# Side-chain replacements in a nanobody against an EthD domain-containing protein

The target is an EthD domain-containing protein from Sphingomonadales.

Target sequence: MLKAMVLLKRRPDLTVAQFREIYETGHAKLGERLLTGRAVRYMRRYLNGIPNPVTGVPEETEYDVATEMWFADRESFESAMAMLGTPEIMAEVAADEETLFDRSRNRFFTLEERESACVAEAAE

Starting nanobody, numbered sequentially: EVQLVESGGGLVQAGGSLRLFCAASGFTVKDYGMAWLRQAPGKRREWVALIYKSGIIIYADSVKDRFTISRDNAKNTVSLQMNSLKPEDTAIYFCARKDDGRFELWGQGTQVTVSS

The predicted pose of the binder on its target:
Amino acid sequence: MLKAMVLLKRRPDLTVAQFREIYETGHAKLGERLLTGRAVRYMRRYLNGIPNPVTGVPEETEYDVATEMWFADRESFESAMAMLGTPEIMAEVAADEETLFDRSRNRFFTLEERESACVAEAAE
Amino acid sequence: EVQLVESGGGLVQAGGSLRLFCAASGFTVKDYGMAWLRQAPGKRREWVALIYKSGIIIYADSVKDRFTISRDNAKNTVSLQMNSLKPEDTAIYFCARKDDGRFELWGQGTQVTVSS
């Protein structure tokens, strides 16, 4: 499993609520269409800021969402990236992103995961 | 047989105003995102104003505070009020329907020419 993540910031003229609505009803459907048959998972992890534990004051988050795409293997990931990199598809995606994101803030990653066994014991 | 027909283009002096109209048939504009895009000679078509199905309105930075998109559900039309026009606004203006993140249905366009 290869997992990719994109950190995204909303346009300054959108509220968080408007951003989430537009993403789910519009941009996410574009992503579904492009990634169907290519990705194992496609999800938006919307970020809810936690108030500063020292001051108690909510802070504007640096990003509004971590969007994840999971692929069965590196071949599937590379095939999807090649498809998304074609000029026509890039232009289509960019046109939609300009209506939703501050695209200068987009940050792209692949993930390496390390997991600890932190299981609370159920009743024996 | 869904259609979009733009009208209201013309020649106008810099600093002037113009109002474009888009008539939709075969669908209800209220149920979709509706947009105005423009294409200047030798340039790619660029988005300038969008009204989402929800009524949320956004503008490209280049036209913000000068252009106003509006929707008339009774007439099934979308309009673009363009104020403080600049020579850089010279383009063919297209009305478009946006659905599922795509600008998908287009009119034939209407020419706007801004002279200095």
């Amino acid at each position: 499993m290869l997992k990719a993540m994109v950190l995204l910031k909303r346009r300054p003229d959108l509220t968080v609520a408007q951003f989430r609505e537009i993403y789910e009803t519009g941009h996410a459907k574009l992503g579904e269409r492009l990634l169907t048959g290519r990705a194992v998972r496609y999800m938006r992890r919307y970020l809810n800021g936690i108030p500063n534990p020292v001051t108690g004051v909510p802070e504007e988050t640096e990003y509004d969402v971590a969007t994840e795409m999971w692929f069965a293997d590196r071949e599937s990931f590379e095939s999807a990236m090649a498809m998304l990199g074609t000029p026509e598809i890039m232009a289509e995606v960019a046109a939609d992103e300009e209506t939703l994101f501050d695209r200068s803030r987009n940050r792209f990653f692949t993930l390496e995961e390390r997991e600890s066994a932190c299981v609370a014991e159920a009743a024996e | 047989e869904v259609q979009l027909v733009e009208s209201g283009g013309g020649l106008v002096q810099a600093g002037g105003s113009l109002r474009l109209f888009c008539a939709a048939s075969g669908f209800t504009v209220k149920d979709y995102g509706m947009a105005w895009l423009r294409q200047a000679p030798g340039k790619r078509r660029e988005w300038v104003a969008l009204i989402y199905k929800s009524g949320i309105i956004i503008y490209a930075d280049s036209v913000k505070d000068r252009f106003t998109i509006s929707r008339d559900n009774a007439k099934n039309t979308v309009s673009l009020q363009m104020n403080s026009l600049k020579p850089e606004d010279t383009a063919i203006y297209f009305c478009a329907r946006k659905d599922d993140g795509r600008f998908e249905l287009w009119g034939q366009g209407t020419q706007v020419t801004v002279s200095s």

All structures and binding changes described here are computed predictions, not experimental observations.

## 1. Binder positions 56, 100 and 101

The complex bearing Ile56→Leu, Asp100→Lys and Gly101→Lys is likely far looser than with the starting design, which serves as the template. No reliable pose emerges. In the template, CDR3 residues Asp100 and Gly101 lie by target Lys29 and Leu30, respectively, so added lysines may bring crowding and charge repulsion.

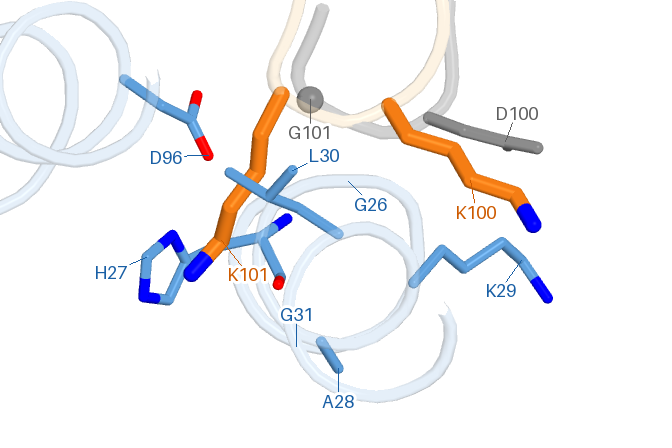
Gly101→Lys and Asp100→Lys overlaid on the template pose near target Lys29, Leu30 and Asp96, with old side chains gray, new ones orange and target residues blue. Each close-up shows one of several predicted models, with close polar atoms joined by dashes; the description keeps to bonds found in a majority of the models.

## 2. Binder positions 52, 58 and 100

Tyr52→Gln, Ile58→Leu and Asp100→His may render the binder much less potent than the template. The model cannot place it confidently. In CDR2, Tyr52 rests against target Ile22 and Ile58 against target Thr99; disturbed packing is plausible, but no replacement is isolated.

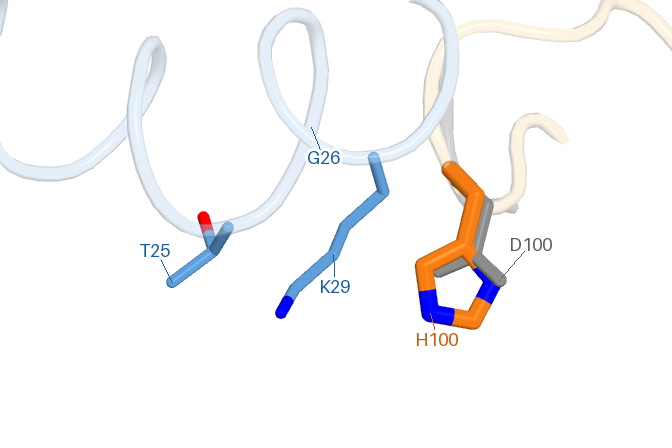
Asp100→His beside target Thr25, Gly26 and Lys29.

## 3. Binder positions 52 and 100

With Tyr52→His and Asp100→Gly, predicted recognition of the target improves over the template. His52 retains contact with target Ile22 but gives up hydrogen bonding to target Thr99. The Gly100 backbone hydrogen-bonds to target Arg33 and the backbone of target Leu30, suggesting that losing the side chain lets CDR3 approach this helix. This candidate becomes the template.

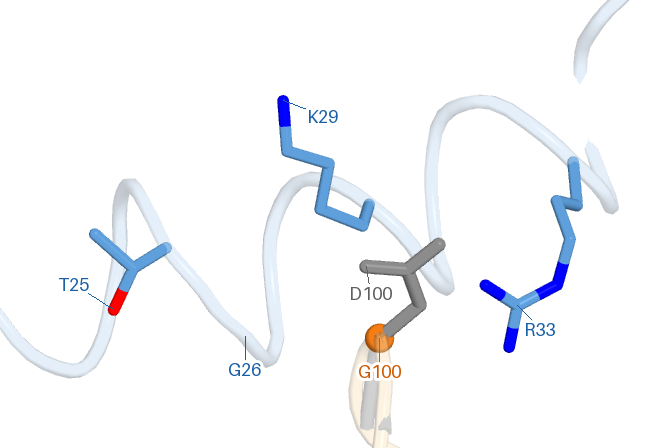
Asp100→Gly beside target Gly26, Lys29 and Arg33.

## 4. Binder positions 58, 59 and 99

The candidate with Ile58→Phe, Tyr59→Trp and Asp99→Leu is predicted to be a far weaker binder than the template. Its placement is uncertain. Ile58 sits against target Leu14 and Thr99, where a rigid ring may fit poorly, although the other replacements could also contribute.

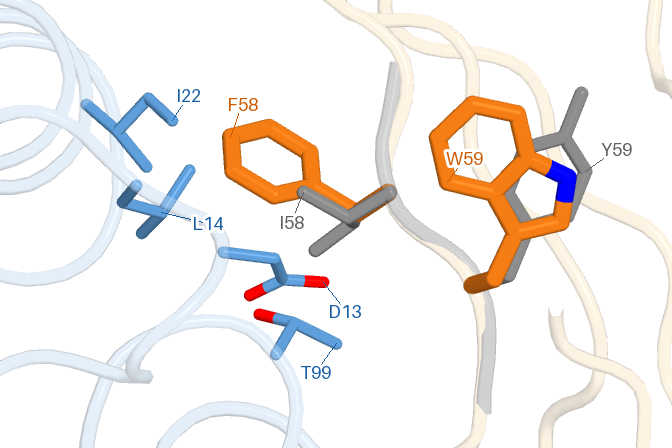
Ile58→Phe and Tyr59→Trp overlaid on the template pose near target Leu14, Ile22 and Thr99.

## 5. Binder positions 54, 59 and 103

The complex bearing Ser54→Lys, Tyr59→Phe and Phe103→Ile is likely much looser than with the template. No dependable pose results. Ser54 only grazes target Glu21, and Tyr59 binds target Arg11 through its backbone, so losing the Phe103 ring against target Ala95 and Thr99 is a plausible cause.

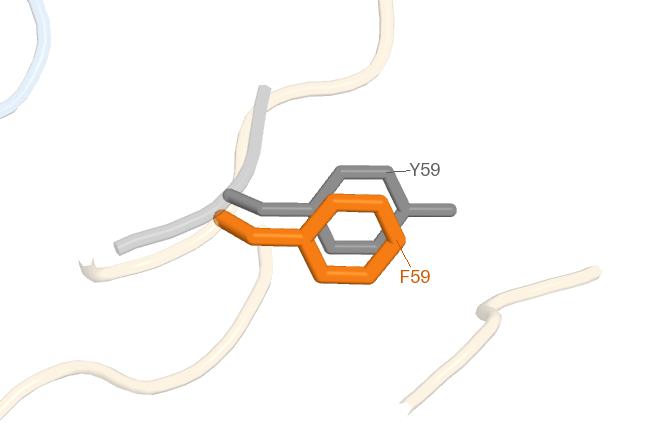
Tyr59→Phe, with no target residue close enough to be drawn.

## 6. Binder positions 56, 100 and 102

Ile56→Val, Gly100→Leu and Arg102→Gly may leave the binder far less potent than the template. Docking is unresolved. The candidate shortens a side chain touching target Gln18 and Ile22, adds bulk at the close-lying Gly100, and removes the Arg102 salt bridge to target Glu92; any of these could matter.

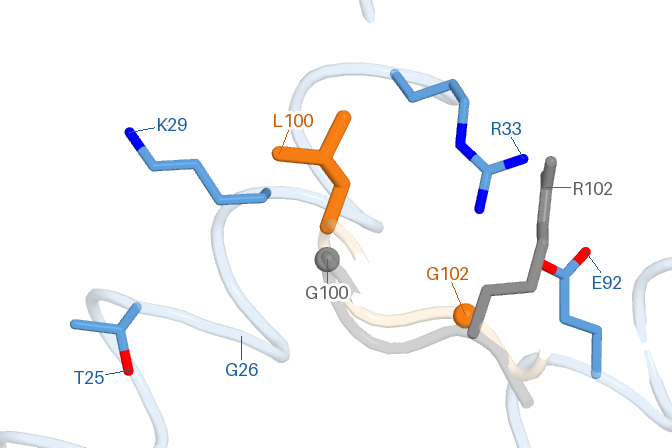
Gly100→Leu and Arg102→Gly near target Lys29, Arg33 and Glu92.

## 7. Binder positions 56, 98 and 100

With Ile56→Leu, Lys98→Ser and Gly100→Tyr, modelled recognition is much poorer than in the template. No credible pose is found. Serine cannot reproduce the Lys98 salt bridge to target Asp96, and tyrosine may obstruct the backbone approach to target Leu30 and Arg33.

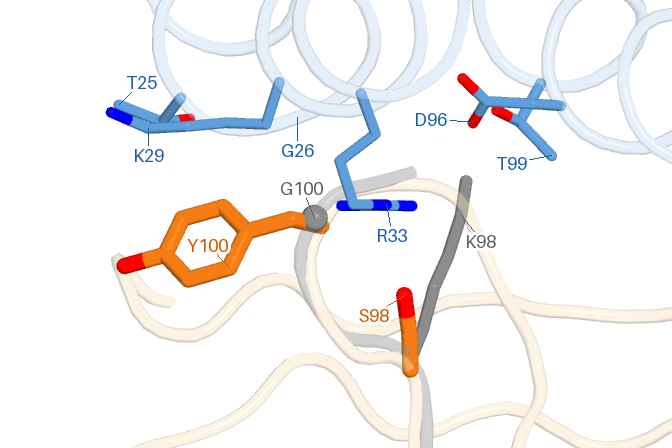
Gly100→Tyr and Lys98→Ser overlaid on the template pose near target Arg33, Asp96 and Thr99.

## 8. Binder positions 56 and 58

The candidate with Ile56→Tyr and Ile58→Val is expected to be a weaker binder than the template. Tyr56 keeps contact with target Gln18 and Ile22, reaches target Leu14 and hydrogen-bonds to the target Asp13 backbone. Val58 trades target Leu14 and Thr99 for Arg11. These contacts do not clearly explain the decline.

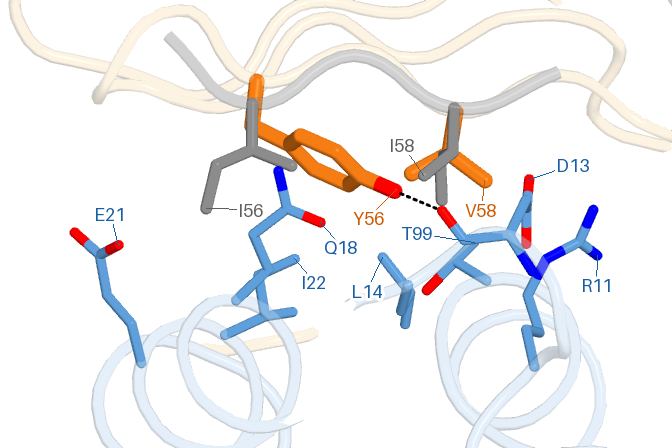
Ile56→Tyr and Ile58→Val among target Arg11, Asp13, Leu14, Gln18, Ile22 and Thr99.

## 9. Binder positions 58 and 101

The complex bearing Ile58→Leu and Gly101→Asn is likely far looser than with the template. Its geometry is undetermined. Gly101 forms a backbone-to-backbone hydrogen bond with target Gly26, an approach that may leave little room for a side chain. Leu58 could also disturb packing on target Leu14 and Thr99.

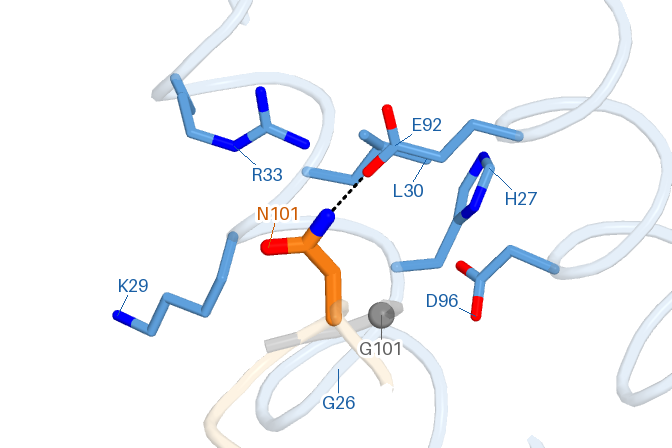
Gly101→Asn near target Gly26, Leu30 and Asp96.

## 10. Binder position 98

Lys98→Tyr may render the binder more potent than the template. Lysine forms a salt bridge with target Asp96 and a hydrogen bond with target Thr99; tyrosine instead both hydrogen-bonds to Asp96 and lies against it. A polar-tipped ring apparently suits this site better than a flexible cation. Binder Lys64 also gains a salt bridge to target Asp13. Tyr98 is carried forward.

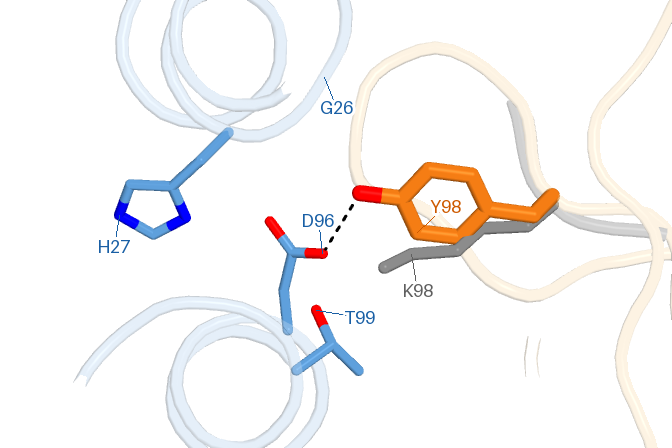
Lys98→Tyr near target Gly26, His27, Asp96 and Thr99.

## 11. Binder positions 50 and 102

With Leu50→His and Arg102→Asp, predicted recognition is far poorer than in the template. The binder finds no reliable position. Histidine adds polarity where Leu50 meets target Thr99. Aspartate would relieve repulsion from target Arg33, but turns the salt bridge with target Glu92 into a like-charge pairing.

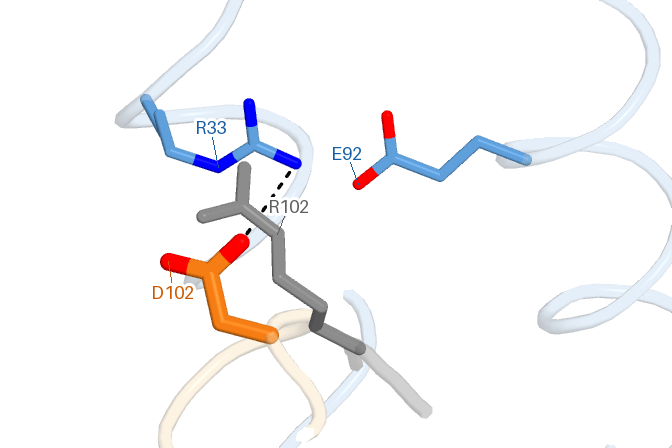
Arg102→Asp near target Arg33 and Glu92.

## 12. Binder positions 54 and 101

The candidate with Ser54→Asp and Gly101→Leu is predicted to be a much weaker binder than the template. No confident placement emerges. Asp54 may repel target Glu21, while Leu101 may crowd the helix at target Gly26.

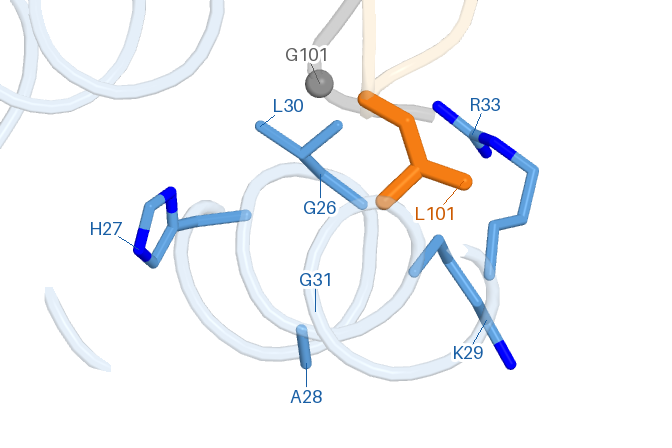
Gly101→Leu overlaid on the template pose near target Gly26, Lys29 and Leu30.

## 13. Binder positions 52, 58 and 103

The complex bearing His52→Phe, Ile58→Val and Phe103→Trp is likely tighter than with the template. Phe52 keeps contact with target Ile22, and Val58 retains target Thr99 but releases Leu14. Trp103 stays against target Thr99, leaves Ala95 and adds a hydrogen bond to Asp96.

Binder Trp47, in the framework, shifts from target Arg11 to Ala95, hydrogen-bonding to its backbone, and Tyr98 now touches target Gly26. Salt bridges from binder Asp61 and Lys64 to target Arg11 and Asp13 disappear, suggesting they are dispensable. All three replacements enter the template.

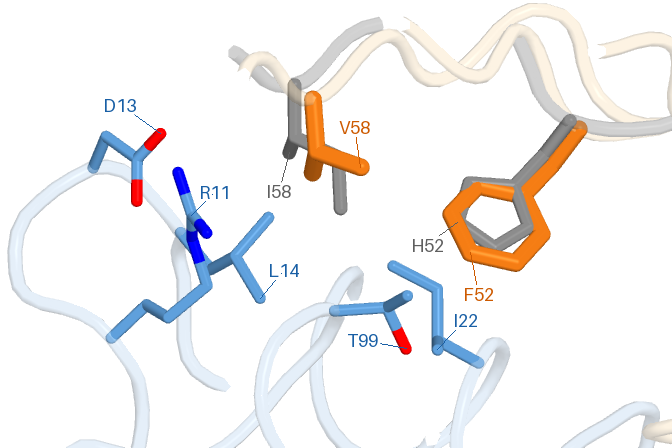
Ile58→Val and His52→Phe near target Leu14, Ile22 and Thr99.

## 14. Binder position 103

Trp103→Phe may render the binder less potent than the template. Phenylalanine cannot hydrogen-bond to target Asp96 and only brushes target Thr99. Binder Gly101 regains its backbone bond to target Gly26, apparently without compensating. This isolated reversal supports a contribution from the indole, which the template keeps.

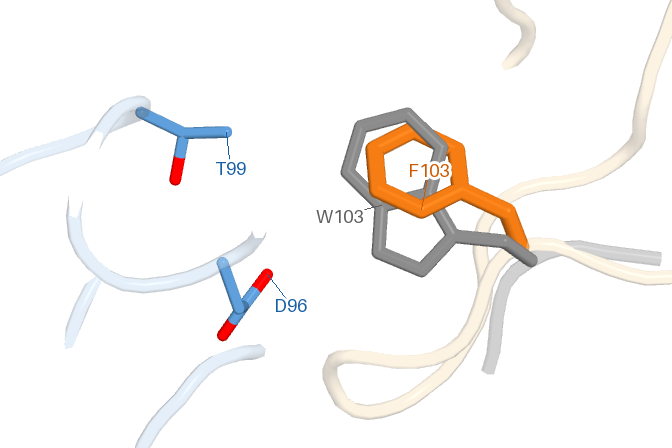
Trp103→Phe beside target Asp96 and Thr99.

## 15. Binder positions 59 and 101

With Tyr59→Asn and Gly101→Gln, modelled recognition is much poorer than in the template. The binder adopts a different pose: Asn59 loses the backbone bond to target Arg11, and Gln101 hydrogen-bonds to target Lys9, Leu47 and Thr61. These contacts may reflect displacement from a site too tight for glutamine.

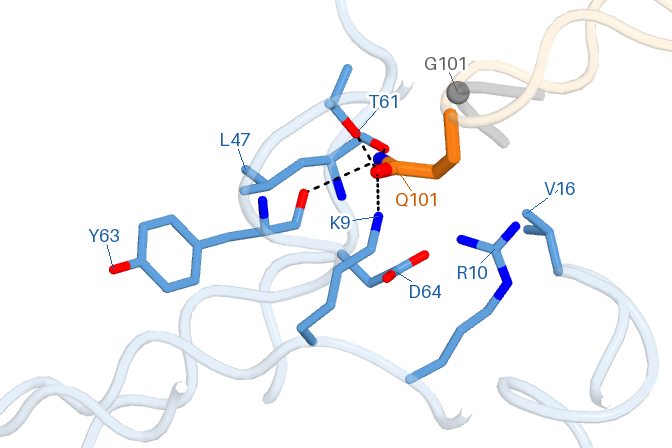
Gly101→Gln near target Lys9, Leu47 and Thr61, with the old binder overlaid on the new pose.

## 16. Binder position 98

As a variant of the template, Tyr98→Phe is predicted to be a far weaker binder. No trustworthy pose remains. Only the hydroxyl is removed, implying that its hydrogen bond to target Asp96 matters and that ring packing alone is insufficient.

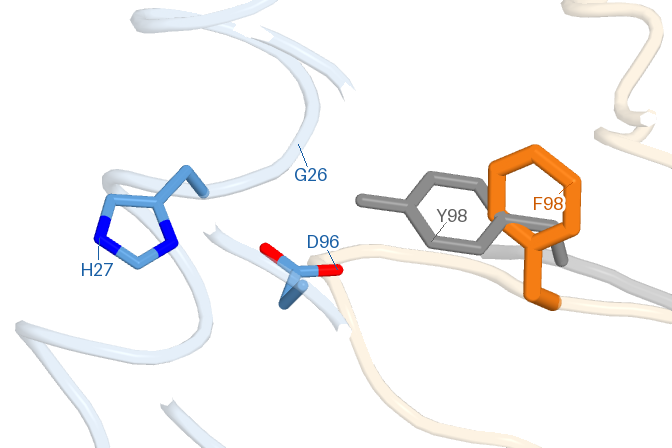
Tyr98→Phe overlaid on the template pose near target Gly26, His27 and Asp96.

## Best design and target preferences

Candidate 13 is best overall, with a confidently modelled interface and far stronger predicted binding than the start. It carries Tyr52→Phe, Ile58→Val, Lys98→Tyr, Asp100→Gly and Phe103→Trp.

Final sequence: EVQLVESGGGLVQAGGSLRLFCAASGFTVKDYGMAWLRQAPGKRREWVALIFKSGIIVYADSVKDRFTISRDNAKNTVSLQMNSLKPEDTAIYFCARYDGGRWELWGQGTQVTVSS

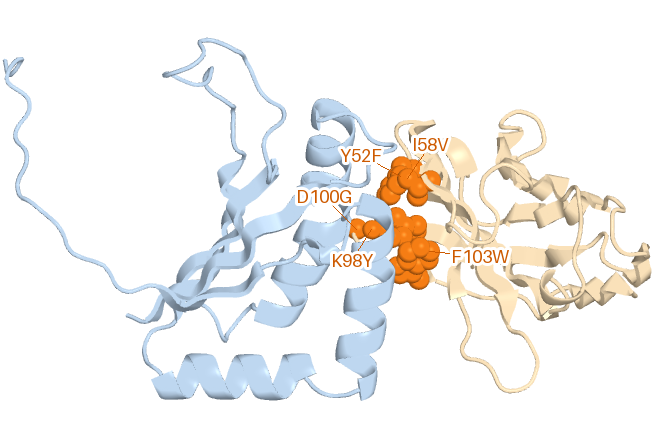
The final complex, with the target pale blue, the binder pale orange and side chains differing from the start as orange spheres.

The predictions most clearly favor aromatic hydrogen-bond donors facing target Asp96: tyrosine at binder position 98 and tryptophan at 103. Phenylalanine at either weakens predicted binding.

They also favor largely nonpolar packing, with binder Trp47, Leu50 and Val58 around target Thr99, and Phe52 and Ile56 against target Ile22. Binder Tyr59 reaches target Arg11 through its backbone. Binder Arg102 stays against target Arg33 despite their like charge, though its value is never tested alone.

Along the target surface from Gly26 to Arg33, the predictions favor glycine at binder positions 100 and 101. Every candidate that introduces a larger residue there fares far worse, always alongside other replacements, so the evidence is indirect but consistent with avoiding bulk at this part of CDR3.